The target was a DUF952 domain-containing protein from Alphaproteobacteria. Its binding site spanned short helices and the loops beside them, where small hydrophobic side chains and exposed backbone lay close to charged residues. The binder was a 76-residue minibinder. Every structure and every change in binding described here was computed, and none was checked by experiment.

Target sequence: MTMIYKICPAQIWQQAETTGFFDGAGIDLADGYIHFSSADQVAETAHLHFAGQDDLVLVEVDAVAINIVWEESRGGQLFPHLFDRLPLSAVVSVWPLGLTTDGTHQLPPHLLTV

Starting binder: MEVELREKKNRVIISIKRGDIETHLVFYGPNEDGYYAVFWFKKKNGVLIDEQLPEYFSDEEEAKKRFEELLEELLR

Backbone model:
Amino acid sequence: MTMIYKICPAQIWQQAETTGFFDGAGIDLADGYIHFSSADQVAETAHLHFAGQDDLVLVEVDAVAINIVWEESRGGQLFPHLFDRLPLSAVVSVWPLGLTTDGTHQLPPHLLTV
Amino acid sequence: MEVELREKKNRVIISIKRGDIETHLVFYGPNEDGYYAVFWFKKKNGVLIDEQLPEYFSDEEEAKKRFEELLEELLR
Repeated sequence: MTMIYKICPAQIWQQAETTGFFDGAGIDLADGYIHFSSADQVAETAHLHFAGQDDLVLVEVDAVAINIVWEESRGGQLFPHLFDRLPLSAVVSVWPLGLTTDGTHQLPPHLLTV
Repeated sequence: MEVELREKKNRVIISIKRGDIETHLVFYGPNEDGYYAVFWFKKKNGVLIDEQLPEYFSDEEEAKKRFEELLEELLR
């Protein structure tokens, strides 16, 4: 299994749970595809784009179960993109992404670099 | 101030550029479940700096009215 991750406002994720499909958060809807992070990209994504935000969830998805396209963004790294809605059947885990008092997020241990 | 309208399969985007700030107002929908979403986001030099979380609608006319309200606010 190759796991990919989406950080998402809990409110938007709740919408997906009512329909069985996640269509993307904000900018995903504008771009027409869902932006994900690989395991080694999650911490930077949280820091750069979600710093200080509460009420987030971290969604773990089986990339093999869906048609992920890996595309280069600025800086030469490949990022996983989905040009379709995400069926919740491909979701492996969802857990709250807690915010500490210093404004950083408490990532699950398996995403922390040792 | 520069303003651009783009229409895609299931979304309309109005982009407002003032100096180095680009504001993108989005009318999304309908999707396969028949809902609409209205929101905006702002980029400065290609970097996301602010956004409004999507407001969801089942009624197209309510979504259009909200989109127009936001457009008026953003054009001020």

I'll label the target's residues as such, so unlabelled positions belong to the binder. In the starting model, strand residues I13, Y28, F39 and F41 covered target G26, I27, L29 and A30, while the loop from N31 to Y35 faced target T19, D23 and R85. Each candidate was made from the current lead, initially the starting binder, and its mutations were kept only if it improved on that lead.

The first candidate combined F41Y in strand 3 with L53I in a loop. F41 had rested on target I27 and A30, and L53 on target P9. After these mutations, the binder was predicted to hold on more loosely than the current lead. No reliable pose emerged, so the contacts could not show which change was responsible.

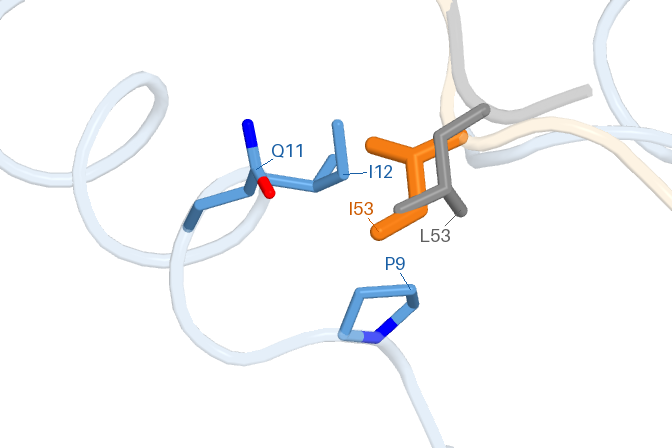
L53I is shown near target P9, Q11 and I12, with the old side chain gray, the new one orange and target residues blue. In every panel, a dashed line is a polar contact in that particular model; a bond that most other predictions lack is treated as absent in the text.

R11L replaced a loop arginine that lay against target A30 and hydrogen-bonded to the backbone of target L29, A30 and D31. With this mutation, predicted binding went down sharply. The binder's placement became uncertain, and although leucine's side chain cannot make those hydrogen bonds, that alone did not establish the cause.

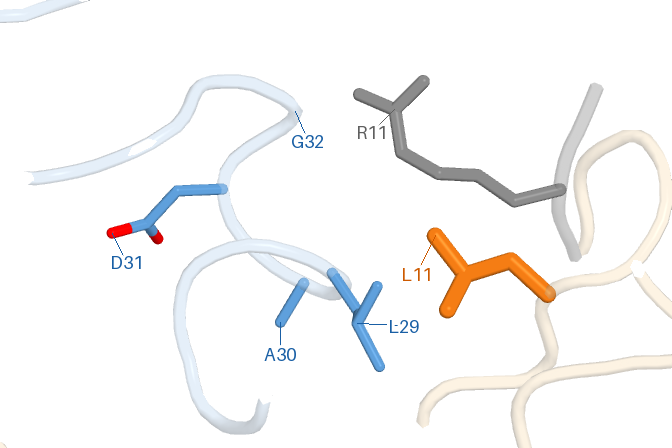
R11L is shown beside target L29, A30, D31 and G32.

The next candidate paired D33A with F41Y. Loop residue D33 had touched target T19 and formed a salt bridge with target R85, while sitting near the like charge of target D23. F41 had covered target I27 and A30. The modelled effect was to strengthen binding, and this became the current lead. A33 now met target Q15, and Y41 kept the old ring's partners. Relief of repulsion from target D23 was a plausible reason, though neither mutation was tested alone.

The pose also shifted. E32 moved its packing from target R85 to target T19 while keeping its salt bridge, Y35 gave up its hydrogen bond to target D23 and settled against target I12 and Q15, and F39 left target L29. Several other side chains changed partners too.

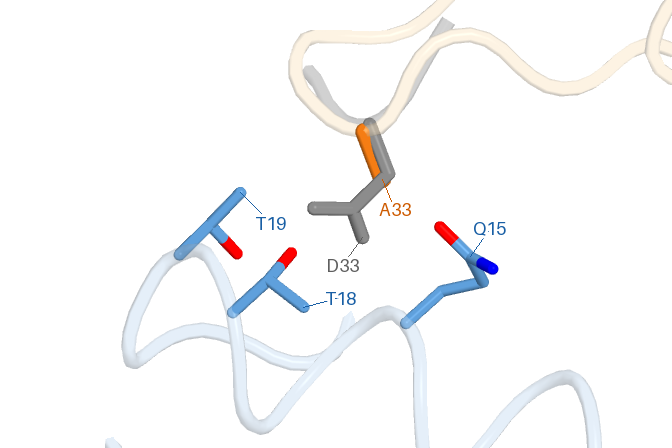
D33A is shown near target Q15, T18 and T19, with the old binder laid onto the new pose.

On this lead, R11L was combined with E51N. R11 had packed against target A30 and bonded to its backbone, and E51 in strand 4 had hydrogen-bonded to target H49. After both mutations, the binder was expected to grip far more loosely than the current lead. L11 only grazed target L29 and A30, N51 found no steady partner, and the pose moved, taking F39 off target A30. Leucine's earlier result made it a suspect, but losing the bond to target H49 may also have mattered.

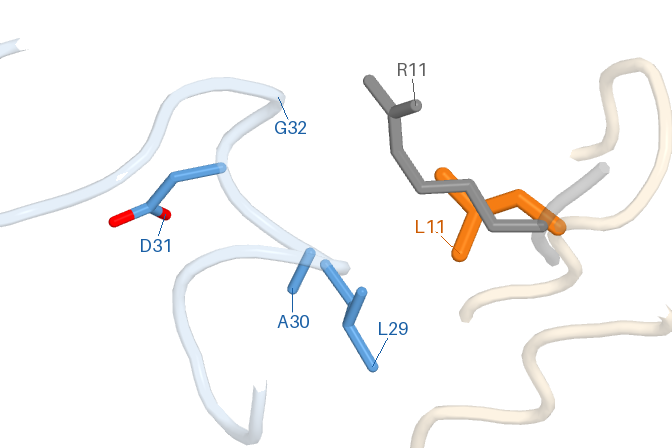
R11L is shown with target L29 through G32.

V47D and Y56M changed strands 4 and 5. V47 had touched target R74, while Y56 had leaned on target I12 and hydrogen-bonded to the backbone of target G26. With these changes, computed binding fell steeply, and there was no dependable pose. Methionine lacks tyrosine's ring and hydroxyl, which could explain the loss. Any attraction between D47 and target R74 was apparently not enough to rescue the pair.

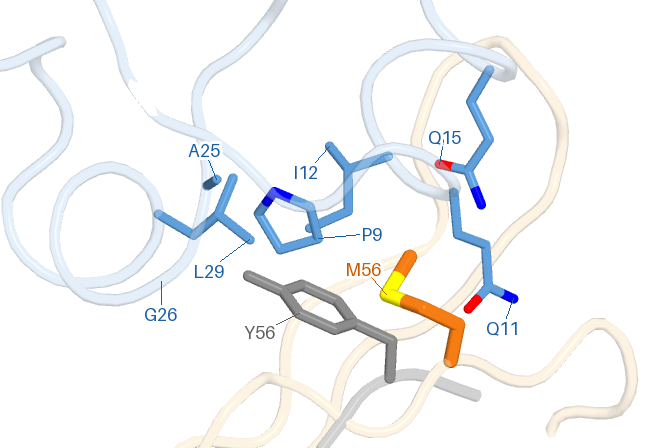
Y56M is shown among target residues including I12, Q15, A25 and G26.

Y28F and Y35R came next. Y28 in strand 2 had sat on target L29, and loop residue Y35 had packed against target I12 and Q15 while bonding to the backbone of target G24. Their predicted effect was to weaken binding greatly. The complex could not be modelled with confidence, but a flexible, charged arginine seemed a poor substitute for a ring lying on isoleucine. The cost of removing Y28's hydroxyl could not be separated out.

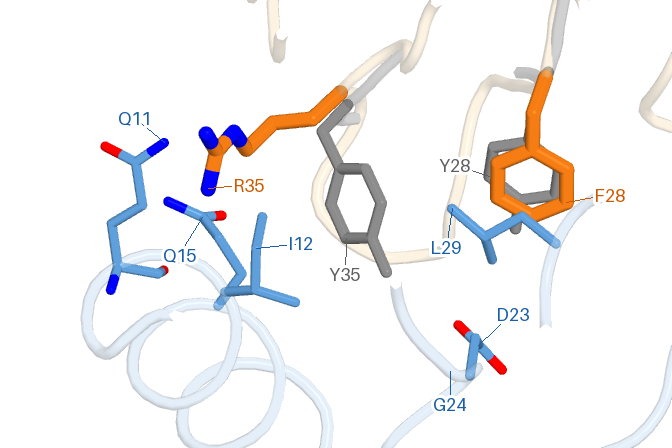
Y35R and Y28F are laid onto the earlier design's pose, near target I12, Q15, G24 and L29.

Another candidate carried Y28W and N31Y, altering the ring on target L29 and the loop asparagine that hydrogen-bonded to target D23. After these mutations, the modelled hold was much looser than the current lead's. No clear binding mode remained. Both replacements were larger, so crowding was possible, as was loss of the asparagine's hydrogen bond.

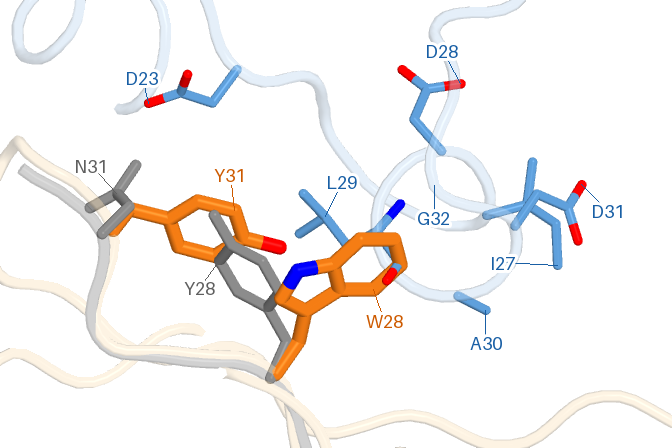
Y28W and N31Y are laid onto the earlier design's pose, near target D23 and I27 through G32.

E32Q and L53D moved a negative charge from one loop to another. E32 had touched target T19 and paired with target R85, and L53 had rested on target Q53. With both in place, predicted binding dropped a long way, leaving no trustworthy pose. Glutamine cannot form a salt bridge and aspartate offers little hydrophobic surface, so either could have contributed.

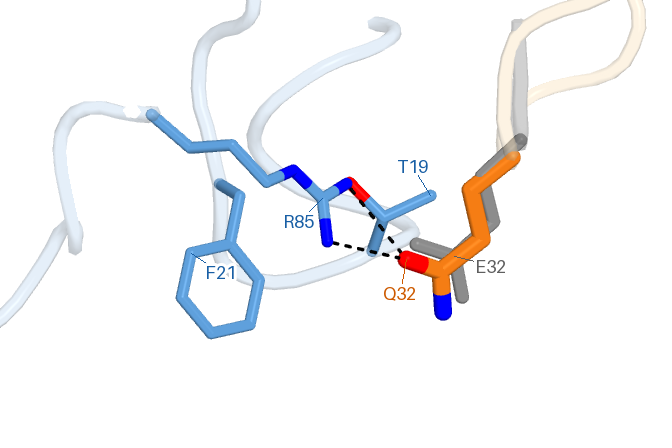
E32Q is shown beside target T19, F21 and R85.

E32Q was also tried with Y56V, changing both the partner of target T19 and R85 and the tyrosine on target I12 and G26. The computed effect was to weaken binding severely. The new contacts were unresolved. Besides the missing charge at position 32, valine was probably too short to fill the tyrosine's place, and it had no hydroxyl to offer the target backbone.

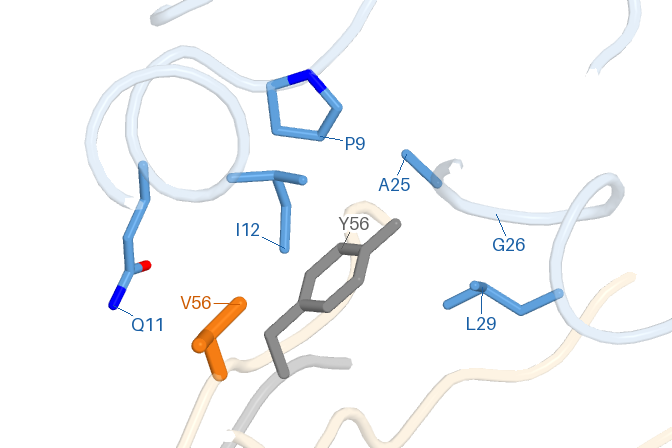
Y56V is shown among target residues including P9, I12 and G26.

E51F and Q52A changed neighbours. E51 had bonded to target H49, whereas loop residue Q52 had no lasting target contact. After this pair, the binder was predicted to hold far less tightly than the current lead, and it could not be placed reliably. Losing the hydrogen bond was the simplest explanation, although Q52 might have helped shape its loop.

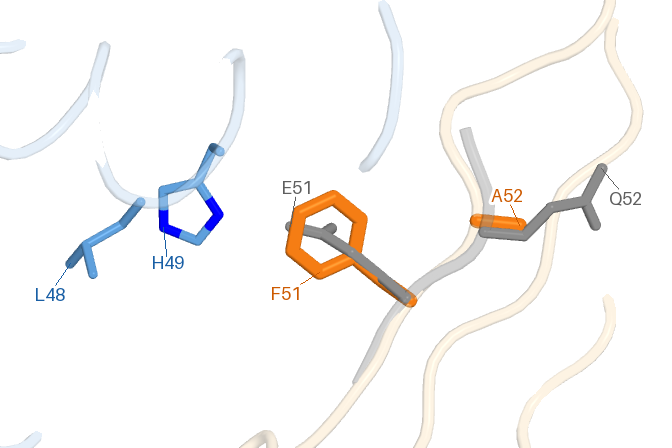
E51F and Q52A are laid onto the earlier design's pose, beside target L48 and H49.

Y28F was then paired with E51W, at the positions that met target L29 and H49 respectively. With these mutations, expected binding went far down. There was no convincing pose to inspect. Asparagine, phenylalanine and tryptophan at position 51 had now all appeared in much weaker predictions, suggesting that glutamate's reach and charge suited the histidine, though each came with a second mutation.

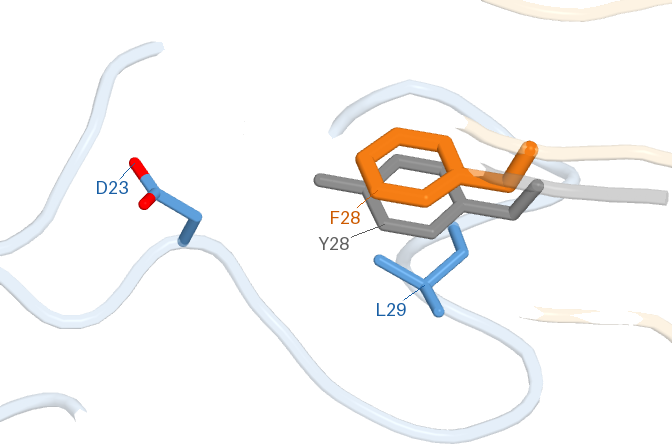
Y28F is shown near target D23 and L29.

Y28H and Y41N replaced the tyrosine on target L29 and the one on target I27 and A30. What they did in the prediction was weaken binding substantially, with no settled pose. Smaller, more polar side chains probably covered this hydrophobic patch less well.

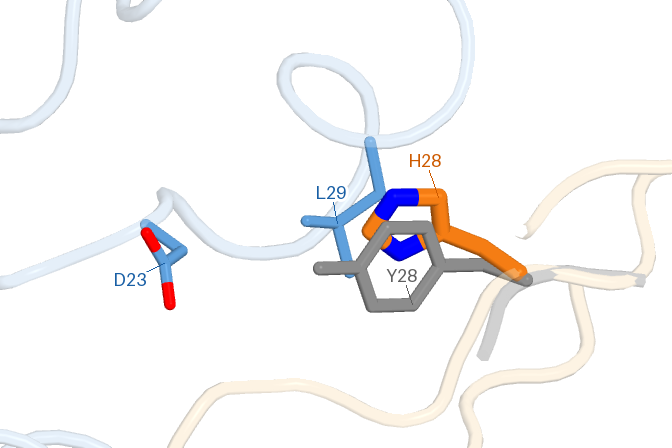
Y28H is laid onto the earlier design's pose, near target D23 and L29.

Y35D was tested alone, replacing the ring that met target I12 and Q15 and bonded to the backbone of target G24. After it, the computed grip was far looser than the current lead's. The pose was uncertain, but here the loss belonged to a single mutation. Aspartate probably lacked the surface and reach for those contacts, and it may also have been repelled by target D23.

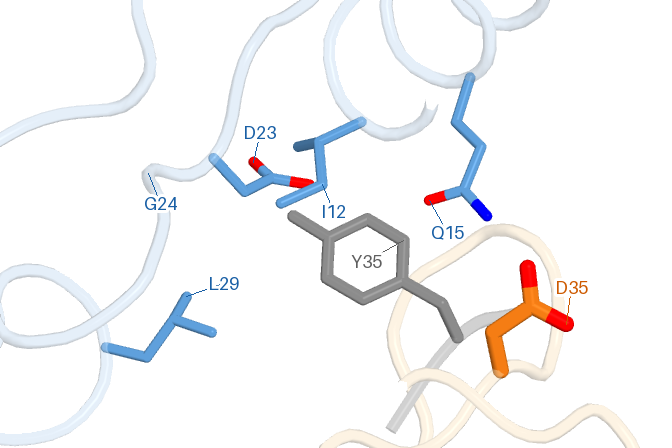
Y35D is shown with target I12, Q15, D23, G24 and L29.

Y35L and V47A changed that same tyrosine and the valine against target R74. With this pair, modelled binding fell heavily, and no firm placement was found. Hydrophobicity alone seemed insufficient at position 35, although trimming the valine could have contributed.

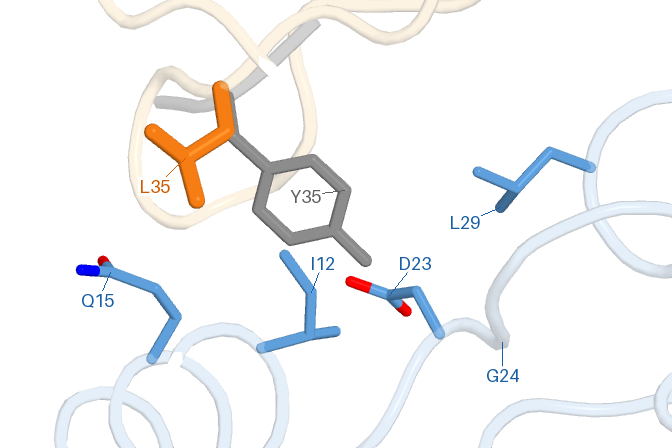
Y35L is laid onto the earlier design's pose, near target I12, Q15 and G24.

R6M and R11P replaced two loop arginines. R6 had no consistent target contact, while R11 had touched target A30 and bonded to its backbone. The predicted effect was to strengthen binding, and both mutations joined D33A and F41Y in the current lead. M6 still had no steady partner, and P11 only brushed target L29 and A30, much as leucine had. The contacts therefore did not explain the gain, and arginine's hydrogen bond was evidently dispensable here. Proline may have stiffened the loop in a way leucine could not, but M6 could also have played a part.

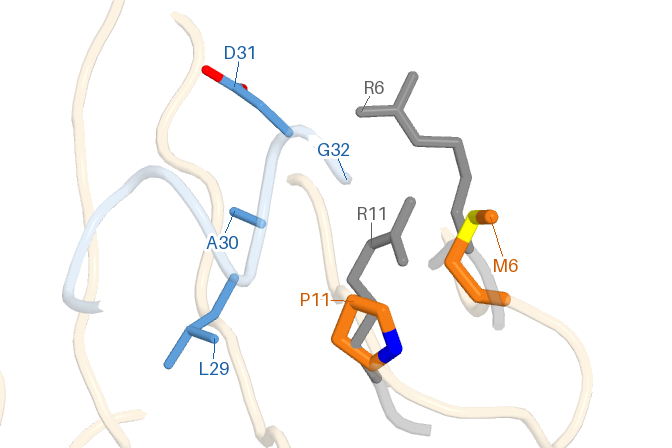
R11P and R6M are shown with target L29, A30, D31 and G32.

A33E changed the small loop residue against target Q15. After this mutation, the binder was expected to hold much more loosely than the current lead, and its position was no longer well defined. Together with the earlier aspartate, this suggested that an acid was unwelcome so near target D23, though extra bulk was another possible cause.

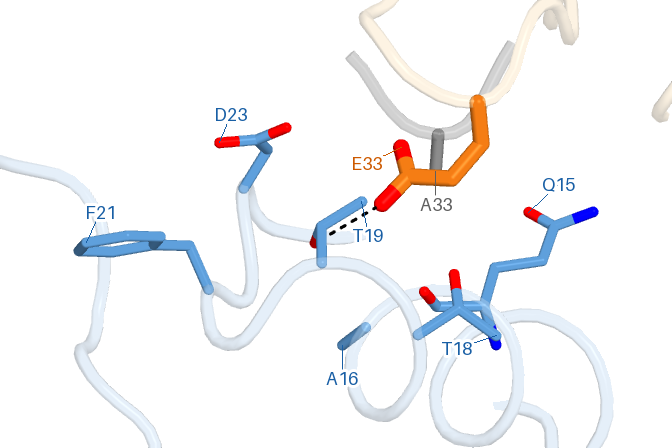
A33E is shown among target residues including Q15, T19 and D23.

E32T and V47Y altered the glutamate on target T19 and R85 and the valine on target R74. With both mutations, predicted binding went down markedly. No credible pose resulted. As with glutamine, threonine could not keep the salt bridge, and the bulky tyrosine may have been hard to accommodate.

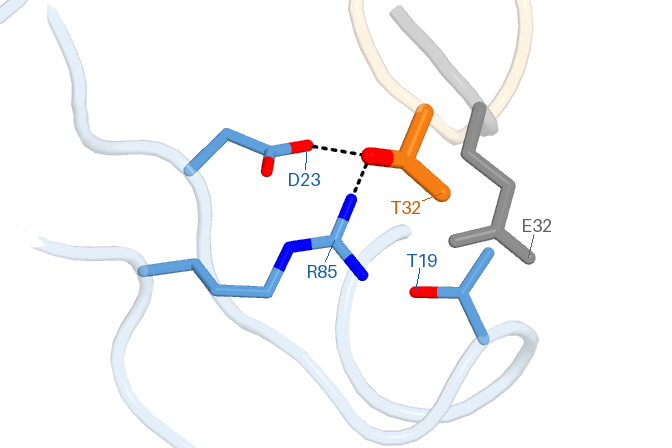
E32T is shown beside target T19, D23 and R85.

Y28R and Y35Q replaced the ring on target L29 and the one meeting target I12, Q15 and G24. Their computed effect was to weaken binding greatly, leaving the new contacts unknown. Both replacements could form hydrogen bonds, but presumably neither reproduced tyrosine's flat packing surface.

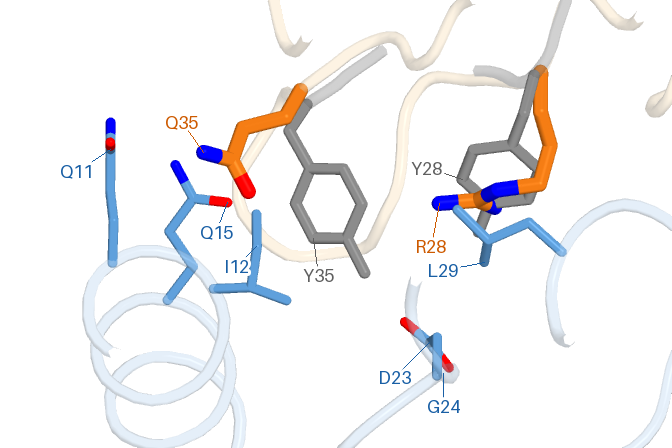
Y28R and Y35Q are laid onto the earlier design's pose, near target I12, Q15, G24 and L29.

L53I was made on its own, at the loop leucine resting on target Q53. After it, the binder was predicted to hold more tightly than the current lead, and the mutation was kept. I53 met the same target residue, so no new partner explained the gain. Isoleucine branches closer to the backbone, which might have improved the fit or steadied the loop. The same mutation had been part of a weaker candidate when position 53 faced target P9, so its value may have depended on the pose.

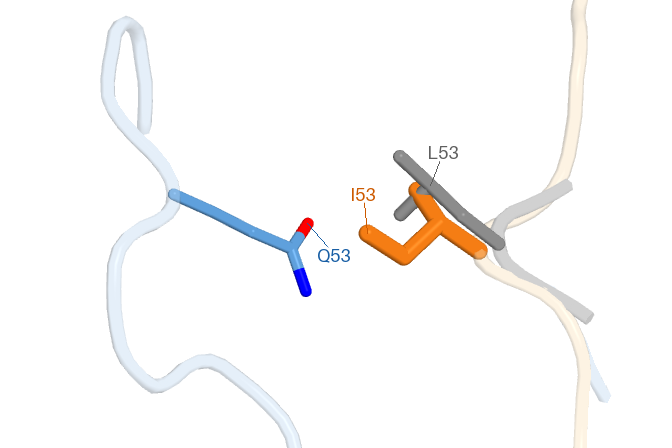
L53I is shown beside target Q53.

That candidate was the best overall. It carried R6M, R11P, D33A, F41Y and L53I, had a confidently modelled interface, and was predicted to bind far better than the start.

Final binder: MEVELMEKKNPVIISIKRGDIETHLVFYGPNEAGYYAVFWYKKKNGVLIDEQIPEYFSDEEEAKKRFEELLEELLR

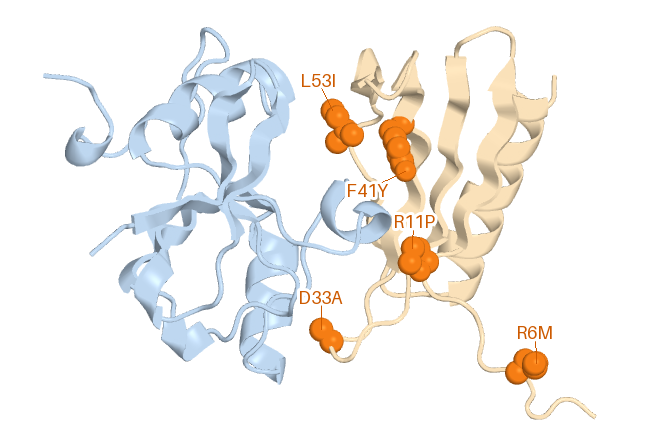
The whole final complex is shown with the target pale blue, the binder pale orange and the side chains that differ from the start as orange spheres.

For this target, the predictions favored a hydrophobic, largely aromatic sheet face over target G26, I27, L29 and A30, supplied by I13, V26, Y28, F39 and Y41, with loop residue P54 alongside. They also favored tyrosines at 35 and 56, which packed on target I12 while hydrogen-bonding to the backbone of target G24 and G26 respectively. The evidence was most direct for Y35. Around that core, the preferred polar partners were N31 for target D23, a negatively charged E32 for target R85, and E51 for target H49, although these were only ever changed alongside another position.

Elsewhere, the predictions favored a small, neutral alanine at 33 against target Q15, isoleucine at 53 against target Q53, and proline at 11 together with methionine at 6. They argued against acids at 33 or 35 and leucine at 11 and, less directly, against neutralizing E32 or E51 or swapping out the interface tyrosines, even for another aromatic at 28.